The target was a flavin reductase family protein.

Target sequence: MFATGVTVITTLAGDQAHGMTANAFMSVSLRPPLILISVDRRARMNALLREGARYGVSVLEASQARLSDRFAGRETADAPEPEFEIVHDTPLVGGALAHLVARVVRCYWGGDHSLFLGQVEYVRYGEGAPLLFHGGRYEQIGQGGSDATSD

Starting binder sequence: MLKFKSKEELLRFAREEAIEYSGSTGRVELLEEIKFPDSDNISYLLFFTADNGNLYAVAISGNTVRVKRVN

This is the structural model for those sequences.
């Protein structure tokens, strides 16, 4: 059982940003810069991503556990309203530790998930510590953890 | 630099990486093999399924091997 970073995948659905948390994100190549994401075939995101589609990847910062819950469908009544930055016509979660914009170059069947290979077109790194998810709760590197169910 | 003399050698290497990563799964089946040119090298991406439904991606680039469960 390993701690994993929390990412939010975003794209436009019409005029609206649509996002979902994902915990499967993988760098595949540096030149060309390729990444792999995995999306449940039943998720709305699966219908939005096709070859040529742009999507954002936001690596959440340690203070963003409640945003993570919102994008995972675990939001509470007082969950913060997400703010989005638009880069290359693609929404990105504001305040995140890192941002990427990628374009889908290939889709693969993975059983109950679709696998999307994307070519990275934009990268920005911010300051801070990553939001980590381990054993059903959120943790921070080198600190006593925030509980995913509190705060 | 990782080099493979045959497709069979590549697949054997990647399969063992997926099995080692899984910890307890003794068998995986290849779903997909993708290779793409890199400036000085060939890079590979392979997908394996295990009997329990887990899906693993093995990415090989230069001397770097990354393995991750993707579902």
């Amino acid at each position: 059982m390993f701690a994993t970073g929390v990412t939010v995948i975003t794209t436009l659905a019409g005029d609206q940003a649509h996002g979902m948390t994902a915990n499967a994100f993988m760098s595949v190549s540096l030149r060309p810069p390729l990444i792999l994401i995995s999306v449940d075939r039943r998720a709305r995101m699966n219908a939005l991503l096709r070859e040529g589609a742009r999507y954002g990847v936001s690596v959440l910062e340690a203070s963003q556990a409640r945003l993570s819950d919102r994008f995972a469908g675990r939001e509470t009544a007082d969950a913060p309203e997400p703010e989005f930055e638009i880069v290359h016509d693609t929404p990105l979660v504001g305040g995140a530790l890192a941002h990427l914009v990628a374009r889908v170059v290939r889709c693969y069947w993975g059983g109950d998930h679709s696998l999307f290979l994307g070519q990275v077109e934009y990268v920005r790194y911010g300051e801070g510590a990553p939001l980590l998810f381990h054993g059903g709760r959120y943790e921070q590197i080198g600190q006593g953890g925030s509980d995913a169910t509190s705060d | 630099m990782l080099k493979f003399k045959s497709k069979e050698e590549l697949l054997r290497f990647a399969r063992e990486e997926a099995i080692e990563y899984s910890g307890s799964t003794g068998r995986v089946e290849l779903l997909e093999e993708i290779k793409f040119p890199d400036s000085d090298n060939i890079s590979y991406l392979l997908f394996f399924t295990a009997d329990n439904g887990n899906l693993y991606a093995v990415a090989i680039s230069g001397n770097t091997v990354r393995v991750k469960r993707v579902n």

All structures and effects described here came from a structure prediction model rather than measurement, and real binding may differ.

The first candidate changed binder alanine 57 to leucine, on strand 3, where the alanine grazed the target's Met26 and Leu36. Predicted binding was weaker, so the starting design remained the reference, the best design so far. The candidate had no reliable binding pose, perhaps because leucine needed more room than the site offered.

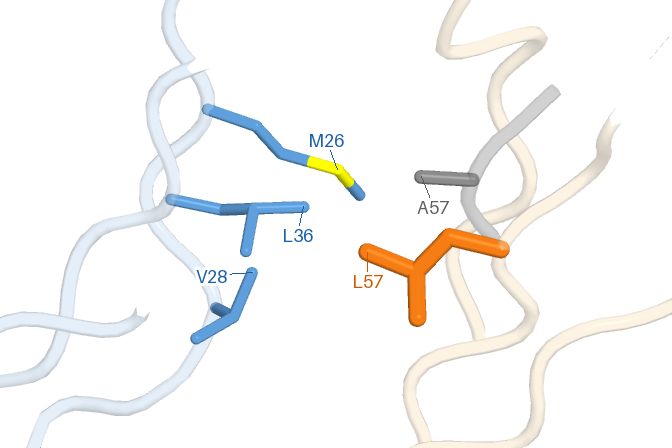
Alanine 57 (gray) to leucine (orange), with target Met26, Val28 and Leu36 in blue. These views use one predicted model apiece and draw its polar contacts as dashes; the discussion ignores those that don't recur across predictions.

On strand 2, leucine 45 to valine shortened a side chain that rested against target Val28 and Leu36. The substitution was expected to hurt. The binder could no longer be placed with confidence, and valine may have fallen short of this hydrophobic patch.

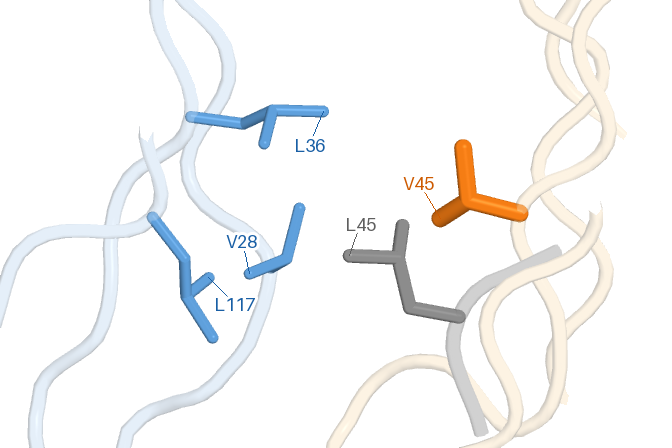
Leucine 45 to valine, beside target Val28, Leu36 and Leu117.

Serine 61 to aspartate put a negative charge on strand 3, where the serine had only brushed target Val28. This candidate was expected to be a stronger binder and became the reference. Asp61 lay against target Ser29 and hydrogen-bonded to the backbone of Leu30, while binder Arg66 gained contact with target Ser27. A carboxylate is a good partner for a backbone NH, which probably explains the gain.

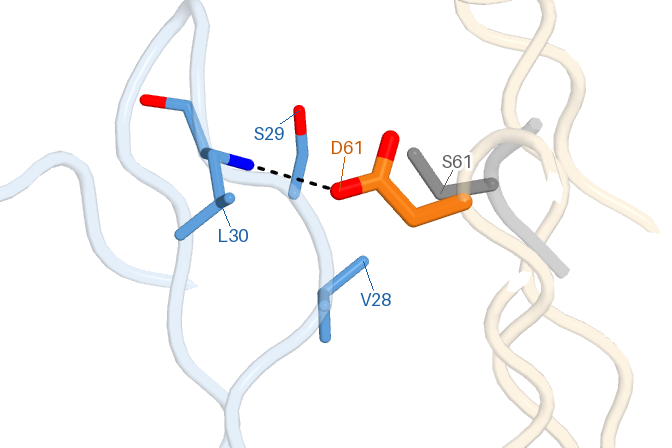
Serine 61 to aspartate, with target Val28, Ser29 and Leu30.

The next candidate combined leucine 45 to isoleucine, isoleucine 60 to threonine and arginine 66 to glycine. Binder Leu45 had contacted target Val28, Ile60 on strand 3 had skimmed it, and Arg66 on strand 4 had met target Ser27. Predicted binding was much weaker, with no dependable pose. Altered packing or a more flexible strand could have been responsible, but the effects could not be separated.

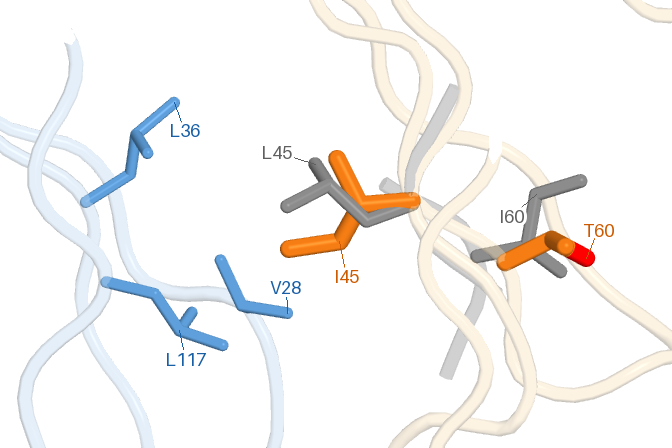
Leucine 45 to isoleucine and isoleucine 60 to threonine, overlaid on the reference pose near target Val28, Leu36 and Leu117.

Valine 67 to glutamate altered a strand 4 residue in marginal contact with target Met26. It was expected to hurt badly. No convincing complex emerged, possibly because a charge was a poor replacement for a hydrophobic residue that favors strands.

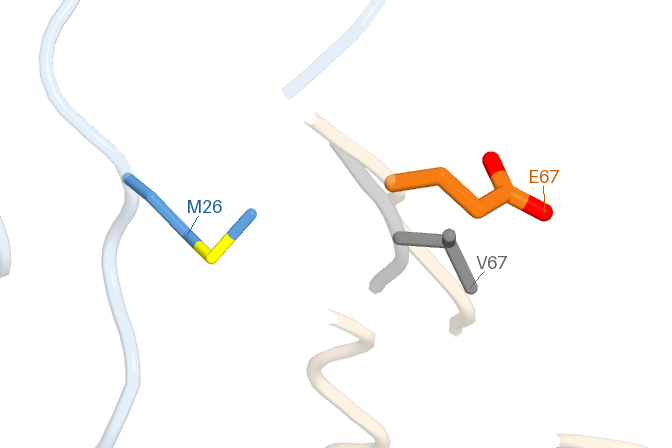
Valine 67 to glutamate, near target Met26.

Next door, arginine 66 to methionine removed the charge from the side chain lying against target Ser27. The result was expected to be a much weaker binder. Its placement was uncertain, suggesting that arginine's polar, charged tip supplied something that a long side chain alone could not.

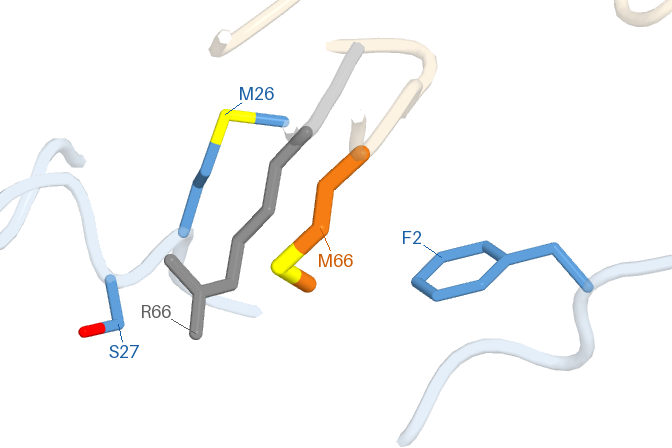
Arginine 66 to methionine, with target Phe2, Met26 and Ser27.

Aspartate 61 to glutamine, arginine 66 to isoleucine and valine 70 to glycine came together. Binder Asp61 had engaged target Ser29 and Leu30, and Arg66 had touched target Ser27. Val70, in the binder's terminal loop, had leaned on target Leu115 and hydrogen-bonded through its backbone to target Ser38. Predicted binding was far weaker. No pose was trustworthy, plausibly because several attachment points were disturbed at once.

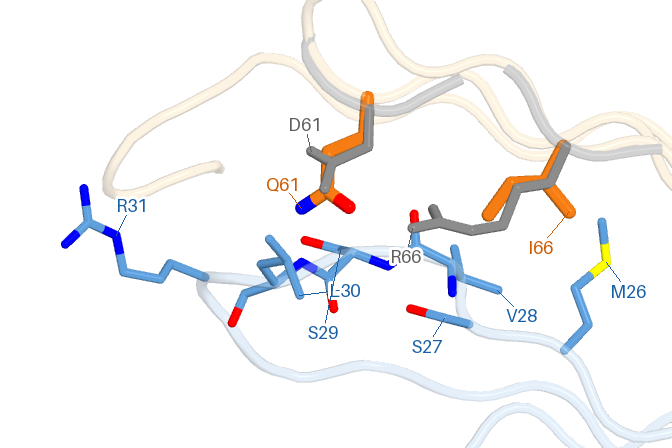
Aspartate 61 to glutamine and arginine 66 to isoleucine, overlaid on the reference pose along target Met26 through Arg31.

Another candidate joined tyrosine 21 to lysine, glutamate 32 to tryptophan and phenylalanine 47 to threonine. Tyr21, in the binder's helix, had no lasting target contact. Glu32 on strand 1 touched target Tyr108, and Phe47 on strand 2 nestled against target Leu36, Tyr108 and Leu115. The combination was expected to hurt greatly, and it left the pose unresolved. Losing the phenylalanine ring was a plausible cause, though either accompanying substitution could have contributed.

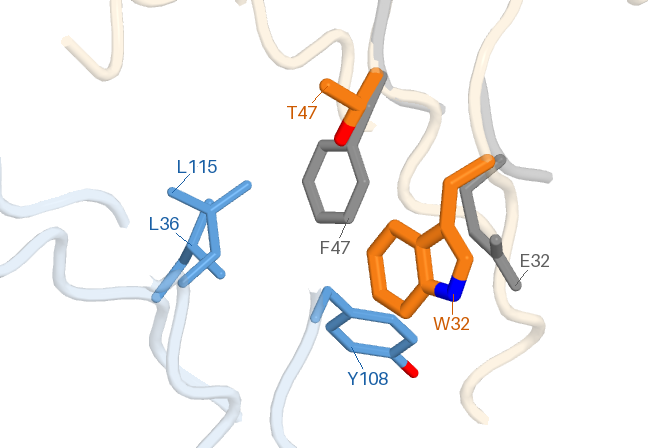
Glutamate 32 to tryptophan and phenylalanine 47 to threonine, overlaid on the reference pose by target Leu36, Tyr108 and Leu115.

Lysine 68 to arginine kept a positive charge on strand 4, where the lysine ran along target Ala24, Phe25 and Met26. Predicted binding was weaker. Arg68 retained only the Met26 contact, so its broad, flat tip may have fitted this stretch less well than the slimmer lysine.

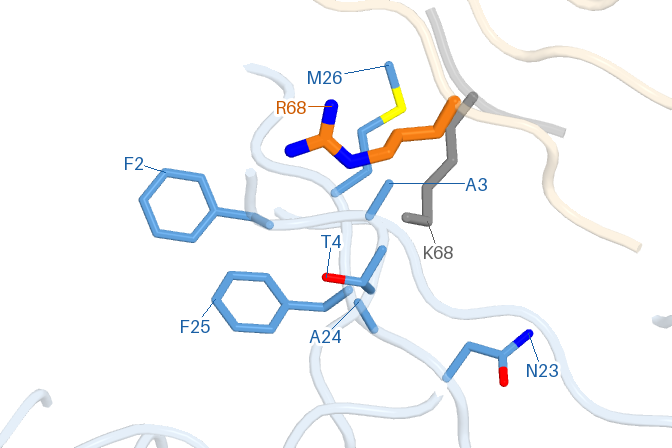
Lysine 68 to arginine, with target residues including Ala24, Phe25 and Met26.

In a binder loop, serine 39 to aspartate replaced a residue that lightly touched target Ser29, Arg31 and Pro32. Predicted binding was essentially unchanged, and the reference stayed. Asp39 found no stable partner. Binder Asp38 gained contact with target Arg31 and binder Ser43 hydrogen-bonded to target Ser29, but binder Asn71 lost its hydrogen bond to target Asp112, so the changes may have cancelled out.

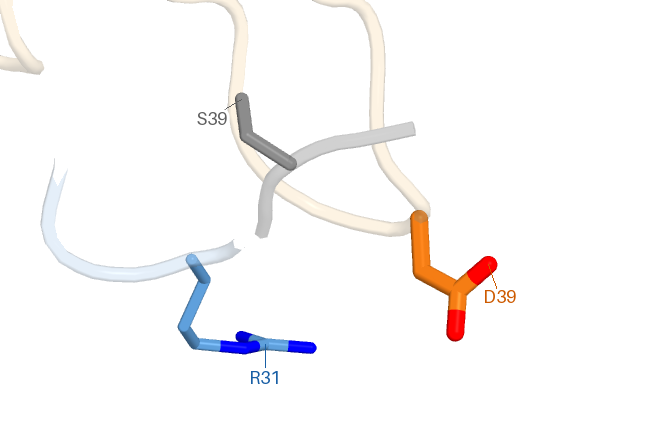
Serine 39 to aspartate near target Arg31, with the earlier binder overlaid on the new pose.

Leucine 45 to alanine trimmed away most of the side chain that met target Val28. This candidate was expected to be a far weaker binder and had no well-defined pose. Together with the valine result, that suggested the position needed leucine's hydrophobic reach.

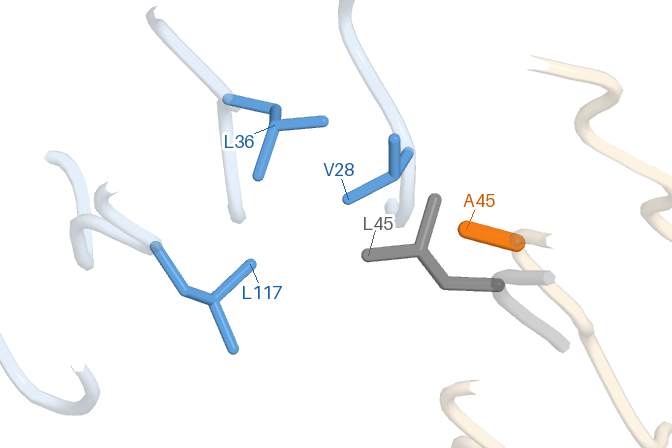
Leucine 45 to alanine, beside target Val28, Leu36 and Leu117.

Alanine 57 to tyrosine introduced an aromatic ring where the reference's methyl group sat against target Met26. Predicted binding became much weaker. As with leucine here, the binder could not be reliably positioned, pointing to a space too tight for bulky residues.

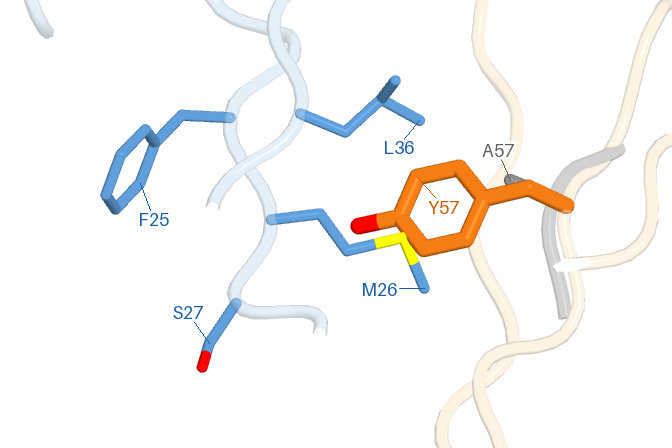
Alanine 57 to tyrosine, overlaid on the reference pose by target Phe25, Met26, Ser27 and Leu36.

Phenylalanine 47 to isoleucine exchanged the ring spanning target Leu36, Tyr108 and Leu115 for a smaller, branched group. It was expected to hurt. Ile47 reached only Leu115, and binder Leu55 lost its own contact with that residue. Being hydrophobic was apparently not enough without the breadth of the ring.

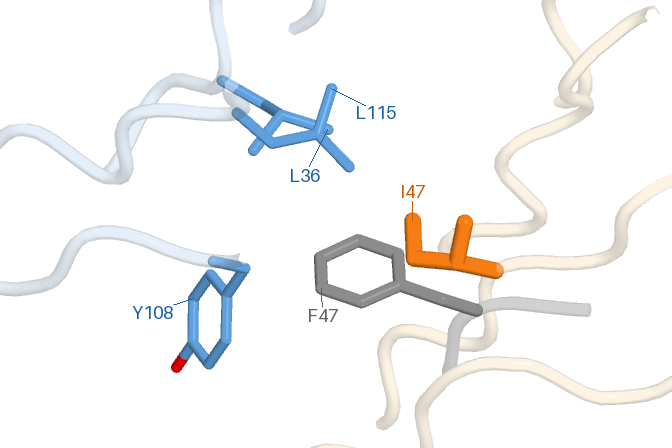
Phenylalanine 47 to isoleucine, with target Leu36, Tyr108 and Leu115.

On strand 1, isoleucine 34 to valine took one carbon from a side chain touching target Tyr108. Predicted binding was stronger, and Val34 joined Asp61 in the reference. The binder shifted, bringing Val34 against target Pro32 and Leu34. Binder Leu31 now met target Tyr108, while binder Glu32 hydrogen-bonded to that tyrosine and formed a salt bridge with target Arg106. Binder Phe36, however, lost contact with target Val28, Leu34 and Leu117. The benefit may have come from this overall reseating more than from valine's own contacts.

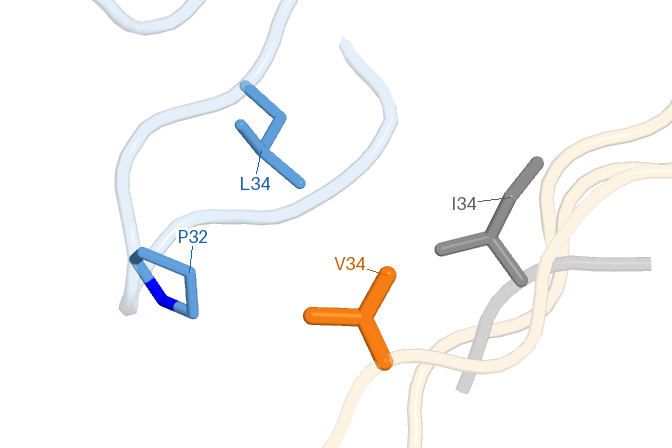
Isoleucine 34 to valine near target Pro32 and Leu34, with the earlier binder overlaid on the new pose.

Proline 37 to lysine and aspartate 38 to glutamate, on strand 1, were combined with threonine 49 to glutamate on strand 2. None of the old residues had consistently touched the target. The set was expected to help, and all three entered the reference. Glu38 settled against target Arg31 and Pro32, Lys37 grazed that proline, and Glu49 made no lasting contact.

The pose moved again, returning binder Val34 to target Tyr108 and binder Phe36 to target Leu34 and Leu117. The recently gained interactions of binder Leu31 and Glu32 were lost. Glutamate's longer reach toward a positive arginine might have helped, but no single substitution could be credited.

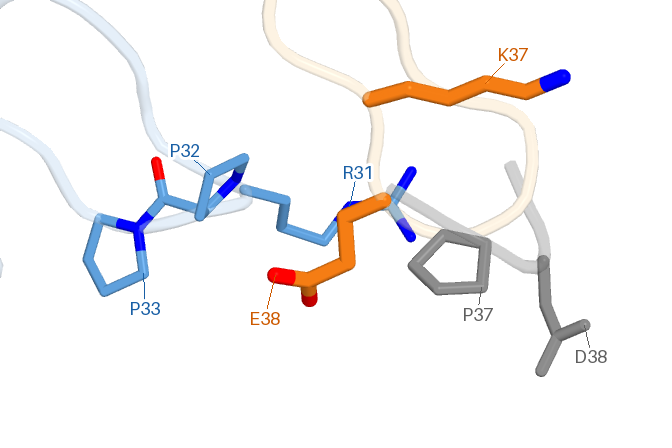
Aspartate 38 to glutamate and proline 37 to lysine near target Arg31, Pro32 and Pro33, with the earlier binder overlaid on the new pose.

Glutamate 38 to arginine reversed the charge beside target Arg31 and Pro32. This was expected to give a much weaker binder. Arg38 still touched Pro32 but no longer Arg31, and binder Phe36 lost its contact with target Pro32. Repulsion between the two arginines was a likely reason.

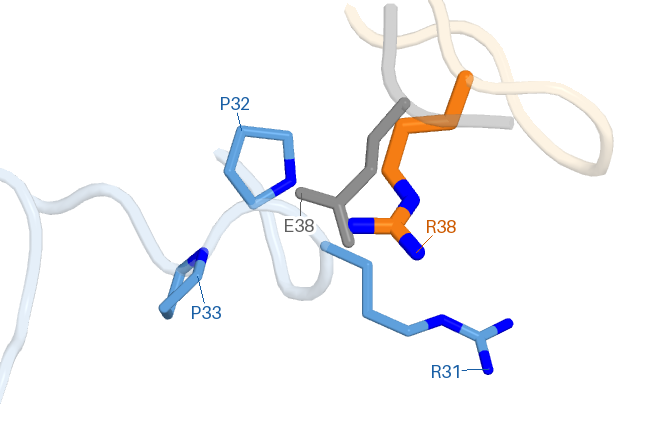
Glutamate 38 to arginine, with target Arg31, Pro32 and Pro33.

Aspartate 61 to glutamine, this time alone, replaced the residue that contacted target Ser29 and hydrogen-bonded to the Leu30 backbone. Predicted binding was far weaker. Gln61 hydrogen-bonded to both, so its own contacts did not explain the drop. Elsewhere, binder Phe36 parted from target Pro32, and binder Asn41 lost its hydrogen bond to the backbone of target Arg31. The longer, neutral side chain may have unsettled the surrounding fit.

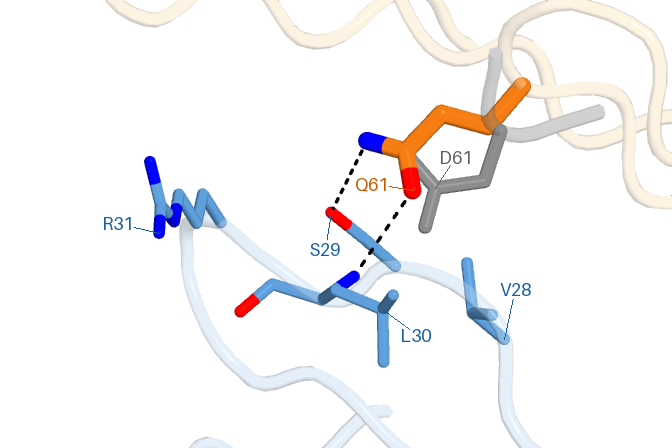
Aspartate 61 to glutamine, with target Val28, Ser29, Leu30 and Arg31.

The best design overall carried isoleucine 34 to valine, proline 37 to lysine, aspartate 38 to glutamate, threonine 49 to glutamate and serine 61 to aspartate. Its predicted binding was far stronger than that of the starting design, and its interface was confidently modelled.

Final binder sequence: MLKFKSKEELLRFAREEAIEYSGSTGRVELLEEVKFKESDNISYLLFFEADNGNLYAVAIDGNTVRVKRVN

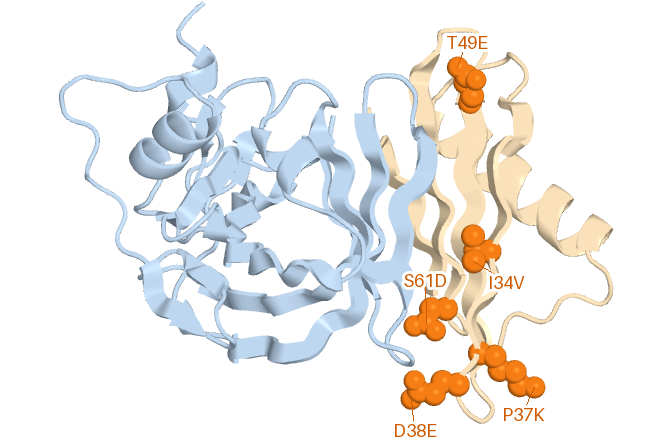
The final complex, with the target pale blue, the binder pale orange and the substituted side chains as orange spheres.

Against this target, the predictions favored a sheet of carefully sized hydrophobic side chains. Binder position 47 suited a broad aromatic ring over target Leu36, Tyr108 and Leu115, position 45 a leucine reaching target Val28, and position 57 a small alanine against target Met26. Binder Val34 extended this surface to target Tyr108, and binder Phe36 covered target Pro32, Leu34 and Leu117, though it was never varied.

Around that core, they favored a short acidic residue at binder position 61 beside target Ser29 and Leu30, and glutamate at 38 beside target Arg31. Strand 4 did best with arginine at 66 against target Ser27 and lysine at 68 along target Ala24 through Met26. The predictions argued against shrinking binder positions 45 or 47, enlarging 57, removing the charge at 61 or 66, and placing a negative charge at 67 or a positive one at 38.